The starting design is a 63-residue minibinder aimed at a glycosyltransferase from Phnomibacter ginsenosidimutans.

Target: MFMFSGVLEEHKQPLVAYQLFKTIAQAAPGARMVFCGGGYLQPVIEQMAAADGLAAHVHCTGSIPKDEMKRHYQSAHFLLFQSKSEGWPKAVAESMFWGAIPVTREVSIVPEMLGQGERGILTKPNDAVAAMAERVLALWNDKAACQHMSTLCMEWSREFTLDKFEADLKKLI

Starting binder: MKISVEKQGNRLRVTLIEDDPKKLEIHVEQLVVNDEQTGSSKYRIVSVEIDGDRAIMILEERQ

Structure prediction before any mutation:
Amino acid sequence: MFMFSGVLEEHKQPLVAYQLFKTIAQAAPGARMVFCGGGYLQPVIEQMAAADGLAAHVHCTGSIPKDEMKRHYQSAHFLLFQSKSEGWPKAVAESMFWGAIPVTREVSIVPEMLGQGERGILTKPNDAVAAMAERVLALWNDKAACQHMSTLCMEWSREFTLDKFEADLKKLI
Amino acid sequence: MKISVEKQGNRLRVTLIEDDPKKLEIHVEQLVVNDEQTGSSKYRIVSVEIDGDRAIMILEERQ
Repeated sequence: MFMFSGVLEEHKQPLVAYQLFKTIAQAAPGARMVFCGGGYLQPVIEQMAAADGLAAHVHCTGSIPKDEMKRHYQSAHFLLFQSKSEGWPKAVAESMFWGAIPVTREVSIVPEMLGQGERGILTKPNDAVAAMAERVLALWNDKAACQHMSTLCMEWSREFTLDKFEADLKKLI
Repeated sequence: MKISVEKQGNRLRVTLIEDDPKKLEIHVEQLVVNDEQTGSSKYRIVSVEIDGDRAIMILEERQ
């Protein structure tokens, strides 16, 4: 399962995420993608999926409650997220907490979050979609490496929980 | 990272000091995201303010 999370507007580049999924799906039968979020690009994505014969594999949820978002993160193997710019990339942070491996452009704080590629796939602005898909497929076809990277995401994210922080705070109070 | 805590009734005022602004941002922002995912800890985050090498977090006991 592949996902995108965020507004379906140009600066988040959901169409690049779609083209990445399309390329992956050519070599991964049964692959599915969900776009979580609303925006003016939703009908464009739906039209592209129909034209590409992928209408049954691509779902757009629109804006949904956080409990429903949680279920999507829990079921996703990868977050395909090629945003051009971010303040704090909330989608990346949430995907890592639930073990969806981020495939994310090198912008802002993202390289540090992903441990320079230890906990995800860092892409450059000039990377061809086919080259990005090849890196995703290599990981997807190696179940042990995929599970390991997902675990690294979840372990890293859990270093920053209030439960752990509260234990440290008790030493100071 | 240096942490100081001031108790204010059922709230804690937590000051975090970290010279590396990226480490400070990650620590604070990931705490906020993770609190939104679980919501089960003794405290919840009420507010966060980051300014330079310092962040101030207000935590409140859950009922």

The binder's helix lies along target Trp88, Phe97, Trp156 and Phe160, while its strands cover target Leu162, Phe165, Leu169, Leu172 and Ile173. Below, residues numbered up to 63 are the binder's and higher ones are the target's. All structures are computed, and every verdict on binding comes from prediction rather than measurement.

## Mutant 1

The edit p.Leu59Lys makes binding much less likely, by the model. Leu59, on the fourth strand, rests against target Phe165; with lysine, no reliable pose emerges. Burying a charge beside this hydrophobic patch is probably costly.

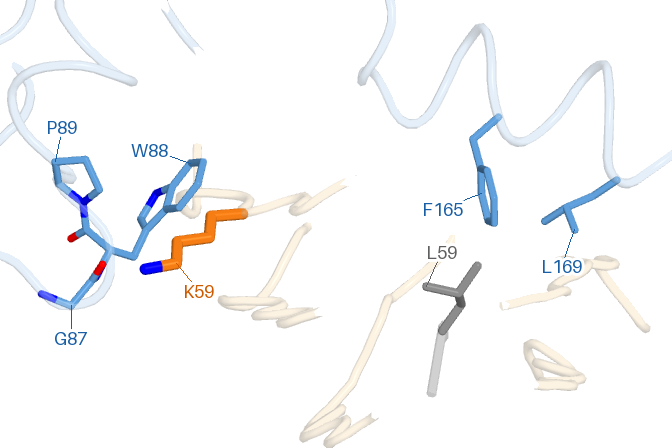
p.Leu59Lys overlaid on the earlier pose near Phe165 and Leu169, with the old side chain gray, the new one orange and target residues blue. The close-ups each come from a single predicted structure, whose polar contacts are dashed; only those that persist from model to model count as bonds in the text.

## Mutant 2

With p.Ser41Lys, predicted binding is far less likely. The small loop serine sits against target Leu162, and the model cannot confidently place the mutant. A long, charged side chain may not fit there.

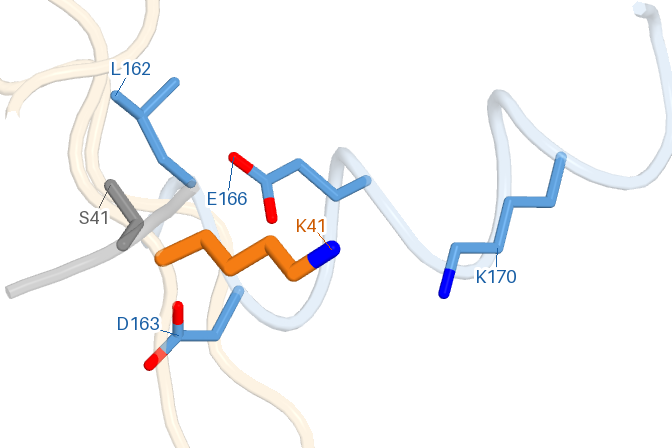
p.Ser41Lys overlaid on the earlier pose near Leu162, Asp163, Glu166 and Lys170.

## Mutant 3

Together, p.Ile45Asp and p.Leu59Phe are less likely to bind in the model. Strand residue 45 loses target Leu162, Phe59 touches Leu162 instead of Phe165, and the first strand leaves Leu172. Aspartate is a poor partner for leucine, but the bulkier ring could also be responsible.

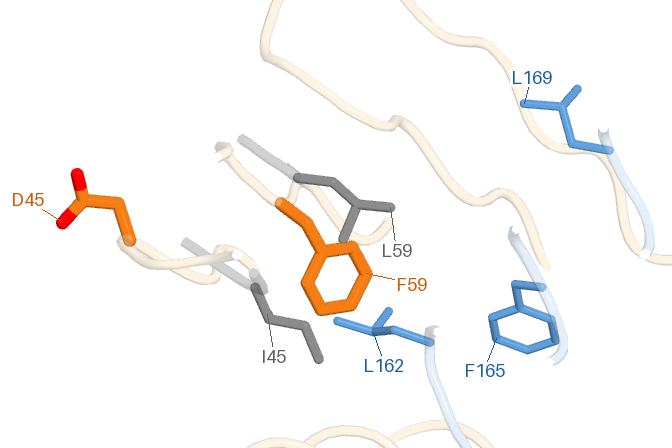
p.Ile45Asp and p.Leu59Phe with Leu162, Phe165 and Leu169.

## Mutant 4

The pair p.Gln30Met and p.Ser40Lys is more likely to bind, by the model, and becomes the incumbent. Helix residue 30 gives up hydrogen bonds to target Ser157 and the Ala93 backbone but stays among Trp88, Trp156 and Phe160. Flexible, nonpolar methionine plausibly suits that aromatic pocket. Loop residue 40, which grazed Asp163, makes no lasting contact as lysine, though neither edit is tested alone.

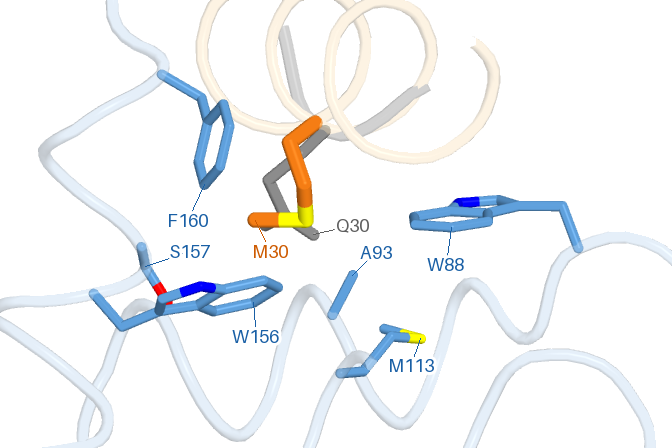
p.Gln30Met among Trp88, Ala93, Trp156, Ser157 and Phe160.

## Mutant 5

Adding p.Asp35Ser makes modelled binding more likely, so it is carried forward. Helix residue Asp35 presses on target Leu162, whereas serine only brushes it, and binder Met57 now reaches Phe165. The benefit may come from removing a charge beside a hydrophobic side chain.

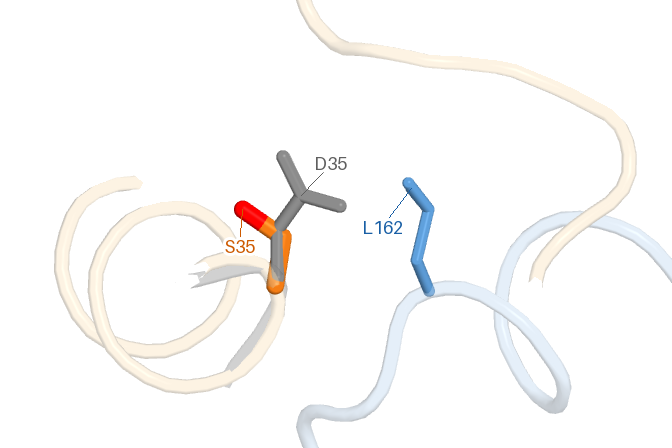
p.Asp35Ser beside Leu162.

## Mutant 6

Combining p.Lys40Asn and p.Tyr43Gln leaves the predicted chance of binding about level, and the incumbent stays. Residue 40 loses only a marginal contact with target Asp163. On the third strand, Gln43 keeps tyrosine's packing and backbone hydrogen bond with Glu166, suggesting the ring is dispensable.

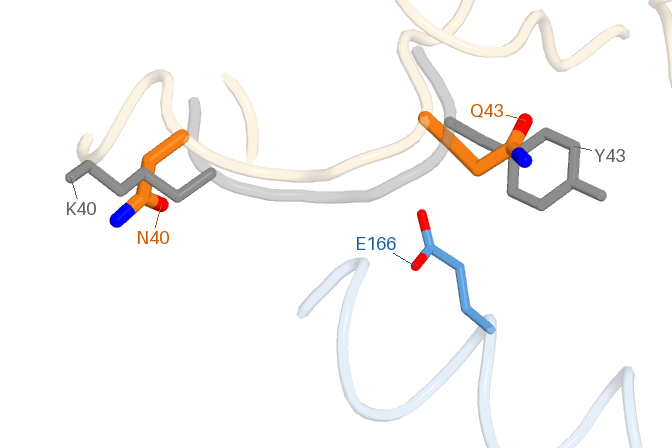
p.Lys40Asn and p.Tyr43Gln with Glu166.

## Mutant 7

The model finds p.Met30Phe less likely to bind than the incumbent. The ring keeps the aromatic neighbours and reaches target Met113, but loses Ser157, while binder Met57 leaves Phe165. The pocket seems to want flexibility as well as nonpolar character.

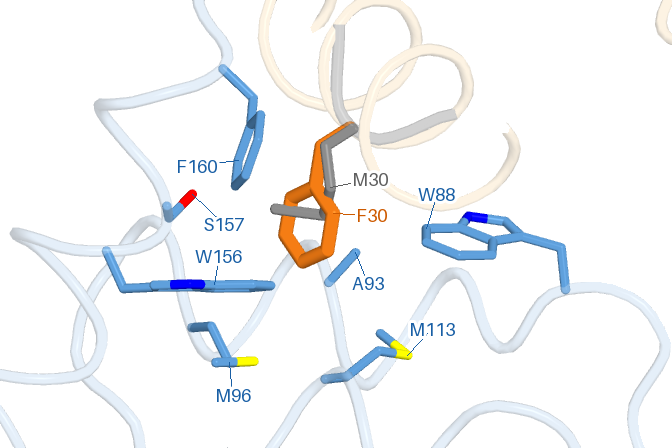
p.Met30Phe among Trp88, Met113, Trp156, Ser157 and Phe160.

## Mutant 8

Binding is predicted to be less likely with p.Val14Tyr and p.Leu31Ala. Strand residue 14 keeps target Leu169 but loses Phe165. Helix residue 31 keeps Phe165, yet trades its packing on Phe160 and Thr161 for a backbone hydrogen bond to Phe160. The first strand also leaves Leu172. Either size change could upset the fit.

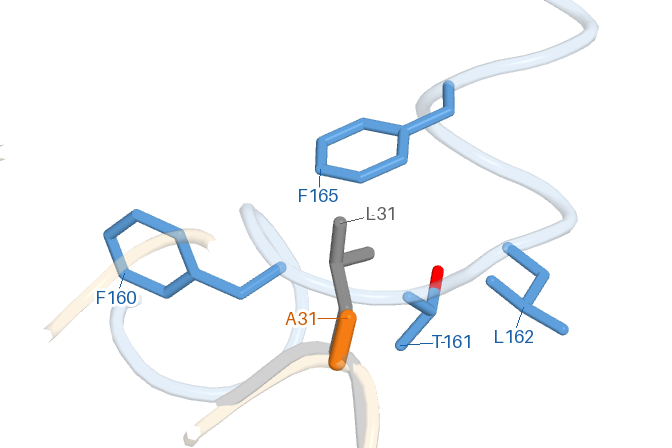
p.Leu31Ala with Phe160, Thr161, Leu162 and Phe165.

## Mutant 9

By the model, p.Glu25Arg is about as likely to bind as the incumbent. This helix position keeps target Ile109 and swaps packing on Trp88 for a hydrogen bond to the Gly87 backbone. Charge appears to matter little here.

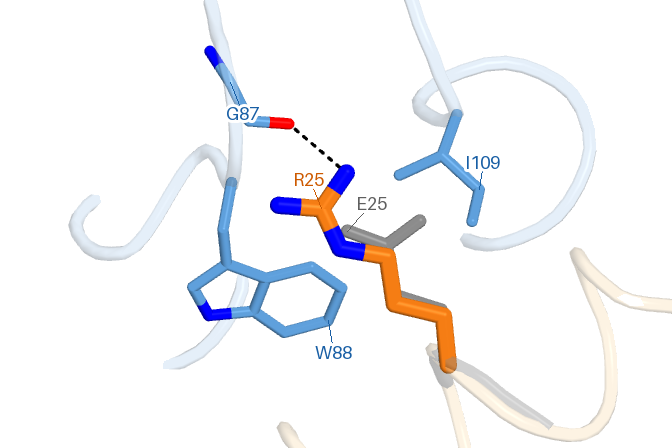
p.Glu25Arg near Gly87, Trp88 and Ile109.

## Mutant 10

With p.Leu31Ile, the computed likelihood of binding hardly moves. Isoleucine retains target Phe160 and Phe165 and exchanges Thr161 for Leu162. A similarly sized hydrophobe apparently serves equally well.

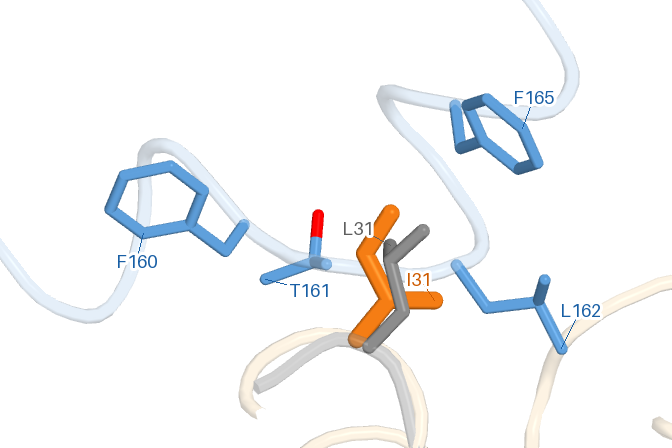
p.Leu31Ile with Phe160, Thr161, Leu162 and Phe165.

## Mutant 11

The edit p.Gln37Ala makes no clear difference to predicted binding. At the helix's end, alanine still touches target Phe97 and Trp98 but lacks glutamine's hydrogen bond to Trp98. That bond seems to contribute little.

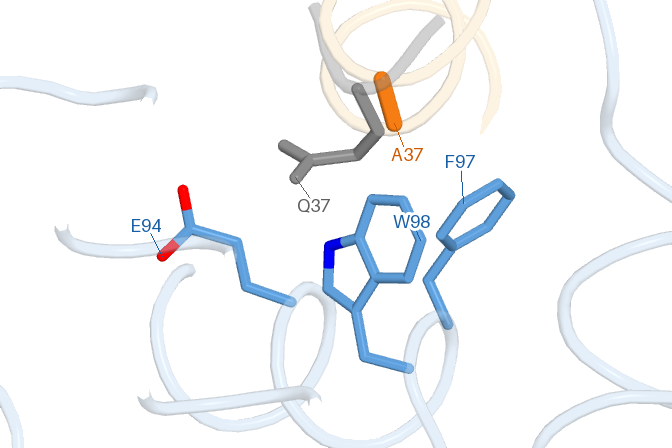
p.Gln37Ala beside Phe97 and Trp98.

## Mutant 12

The model rates p.Lys42Ser roughly even with the incumbent. This loop residue keeps its backbone hydrogen bond to target Glu166 and adds a side-chain bond, while binder Tyr43 loses its backbone bond there. The changes may cancel.

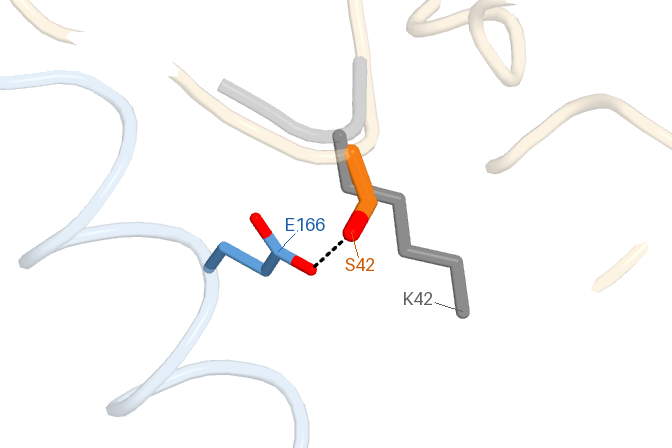
p.Lys42Ser beside Glu166.

## Mutant 13

Binding is neither more nor less likely with p.Glu36Gln, by the model. Helix residue Glu36 forms a salt bridge with target Lys90 but also lies near Glu94. Glutamine only grazes Lys66 and Lys90, perhaps shedding attraction and repulsion in equal measure.

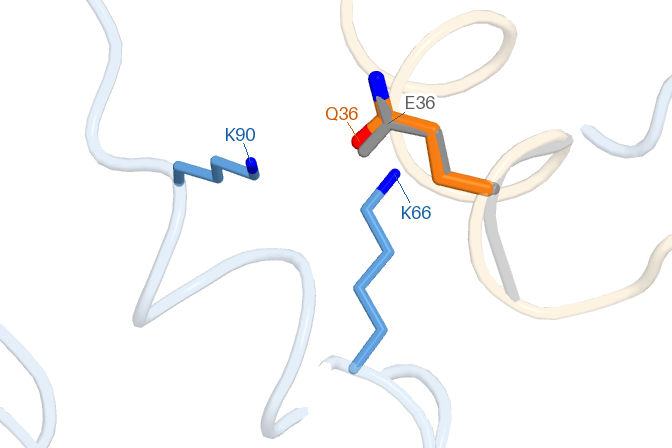
p.Glu36Gln near Lys66 and Lys90.

## Mutant 14

Reversing that charge with p.Glu36Lys leaves predicted binding essentially unchanged. Lysine forfeits the bridge to target Lys90 and sits near the like-charged Lys66. With acidic, neutral and basic residues all tolerated, the bridge looks optional.

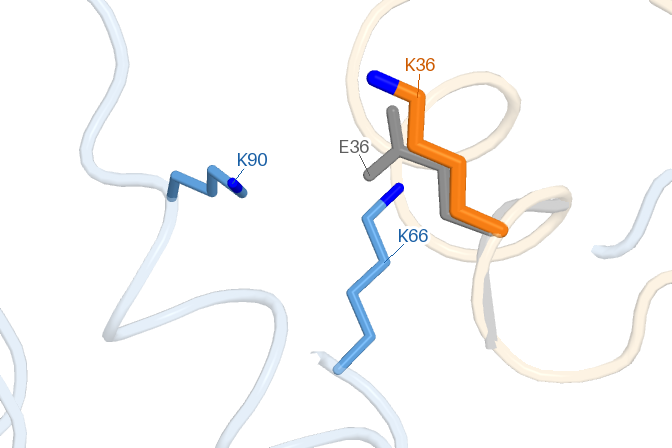
p.Glu36Lys near Lys66 and Lys90.

## Mutant 15

A mutant carrying p.Asn34Lys and p.Tyr43Asn is far less likely to bind, by the model. Helix residue Asn34 hydrogen-bonds to the side chain and backbone of target Ser157 and to the Phe160 backbone. Lysine still touches Phe97 and bonds to Phe160, but loses Ser157. Asn43 lets go of Glu166, as does binder Lys42. Both polar anchors are disturbed, so the blame cannot be divided.

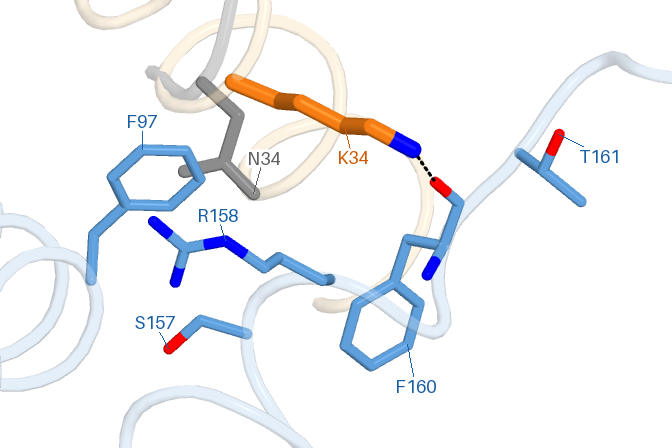
p.Asn34Lys with Phe97, Ser157 and Phe160.

## Mutant 16

With p.Lys42Glu, the design is more likely to bind in the model and replaces the incumbent. Glutamate keeps the backbone hydrogen bond to target Glu166 and, despite sitting near that acid, gains a salt bridge to Lys170. Since serine made no difference here, the new charge pair probably matters more than removing lysine.

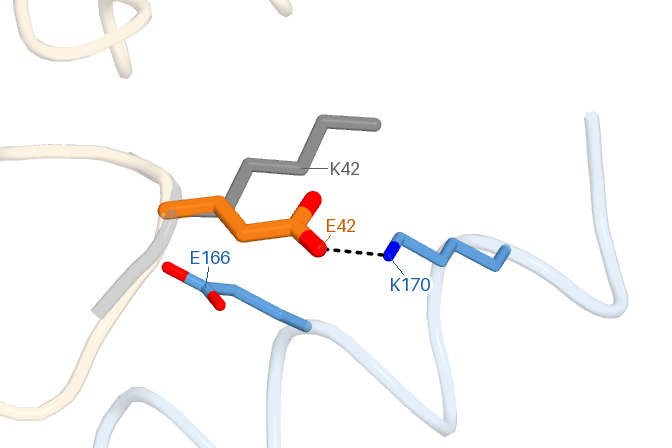
p.Lys42Glu with Glu166 and Lys170.

## Mutant 17

Pairing p.Met30Gln with p.Gln37Leu makes predicted binding less likely. Gln30 loses target Ala93 and Ser157 without recovering its original hydrogen bonds. Leu37 keeps Phe97 but trades Trp98 for Glu94. The result fits a preference for methionine at 30, although leucine beside an acid could also hurt.

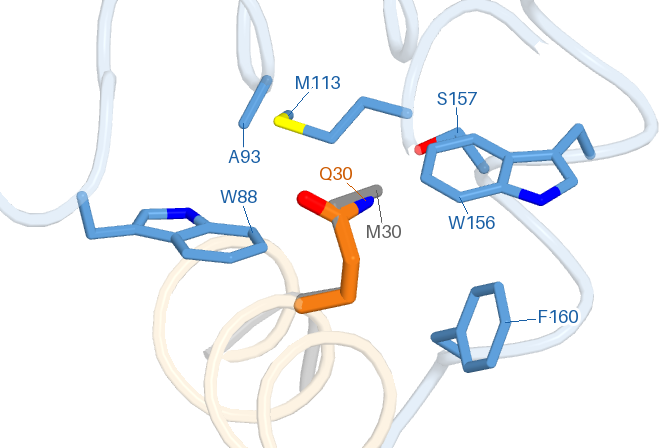
p.Met30Gln among Trp88, Ala93, Trp156, Ser157 and Phe160.

## Mutant 18

The edits p.Leu12Asn and p.Val33Ala leave the design much less likely to bind, by the model. Strand residue 12 loses target Ile173. Helix residue 33, which lay against Trp88, Ala93 and Glu94, now scarcely reaches Ala93. Thinner hydrophobic packing at either site, or both, could explain the drop.

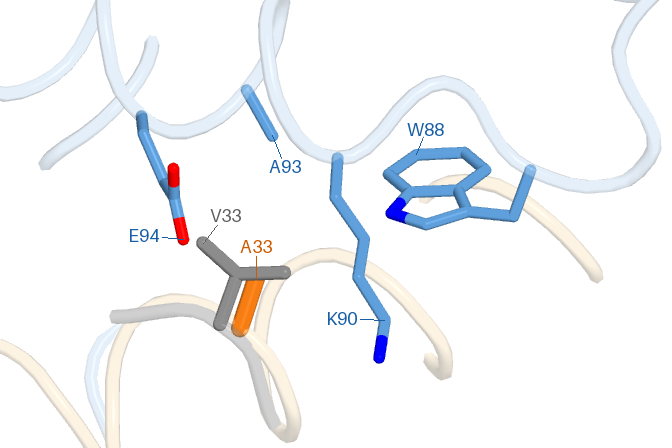
p.Val33Ala near Trp88, Ala93 and Glu94.

## The resulting design

The best design is mutant 16, carrying p.Gln30Met, p.Asp35Ser, p.Ser40Lys and p.Lys42Glu. The model finds it far more likely to bind than the start and is confident in its interface.

Final binder: MKISVEKQGNRLRVTLIEDDPKKLEIHVEMLVVNSEQTGKSEYRIVSVEIDGDRAIMILEERQ

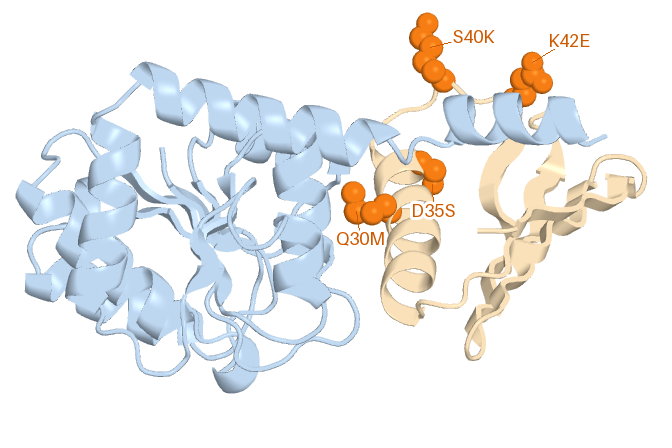
The final complex, with the target pale blue, the binder pale orange and the changed side chains as orange spheres.

## What this target wants

The predictions favor a largely nonpolar face with a few polar anchors. On the binder's helix, flexible methionine at 30 suits the pocket formed by target Trp88, Trp156 and Phe160, with Ile26 and Val33 nearby and leucine or isoleucine at 31. On the strands, Leu12, Val14, Ile45 and Leu59 cover the hydrophobic stretch from target Leu162 to Ile173. Beside Leu162, serine is preferred to aspartate at 35 and to lysine at 41.

The favored polar contacts are Asn34 with target Ser157 and Phe160, the backbone at 42 and 43 with Glu166, and Glu42 with Lys170. Positions 25 and 36 tolerate charge reversal, and 37 accepts alanine.

The predictions argue against lysine at 41 or 59 and phenylalanine at 30. They also discourage polar or ill-sized replacements at 12, 14, 31, 33 and 45, and disturbing the bonds at 34 and 43, though that evidence comes only from paired edits.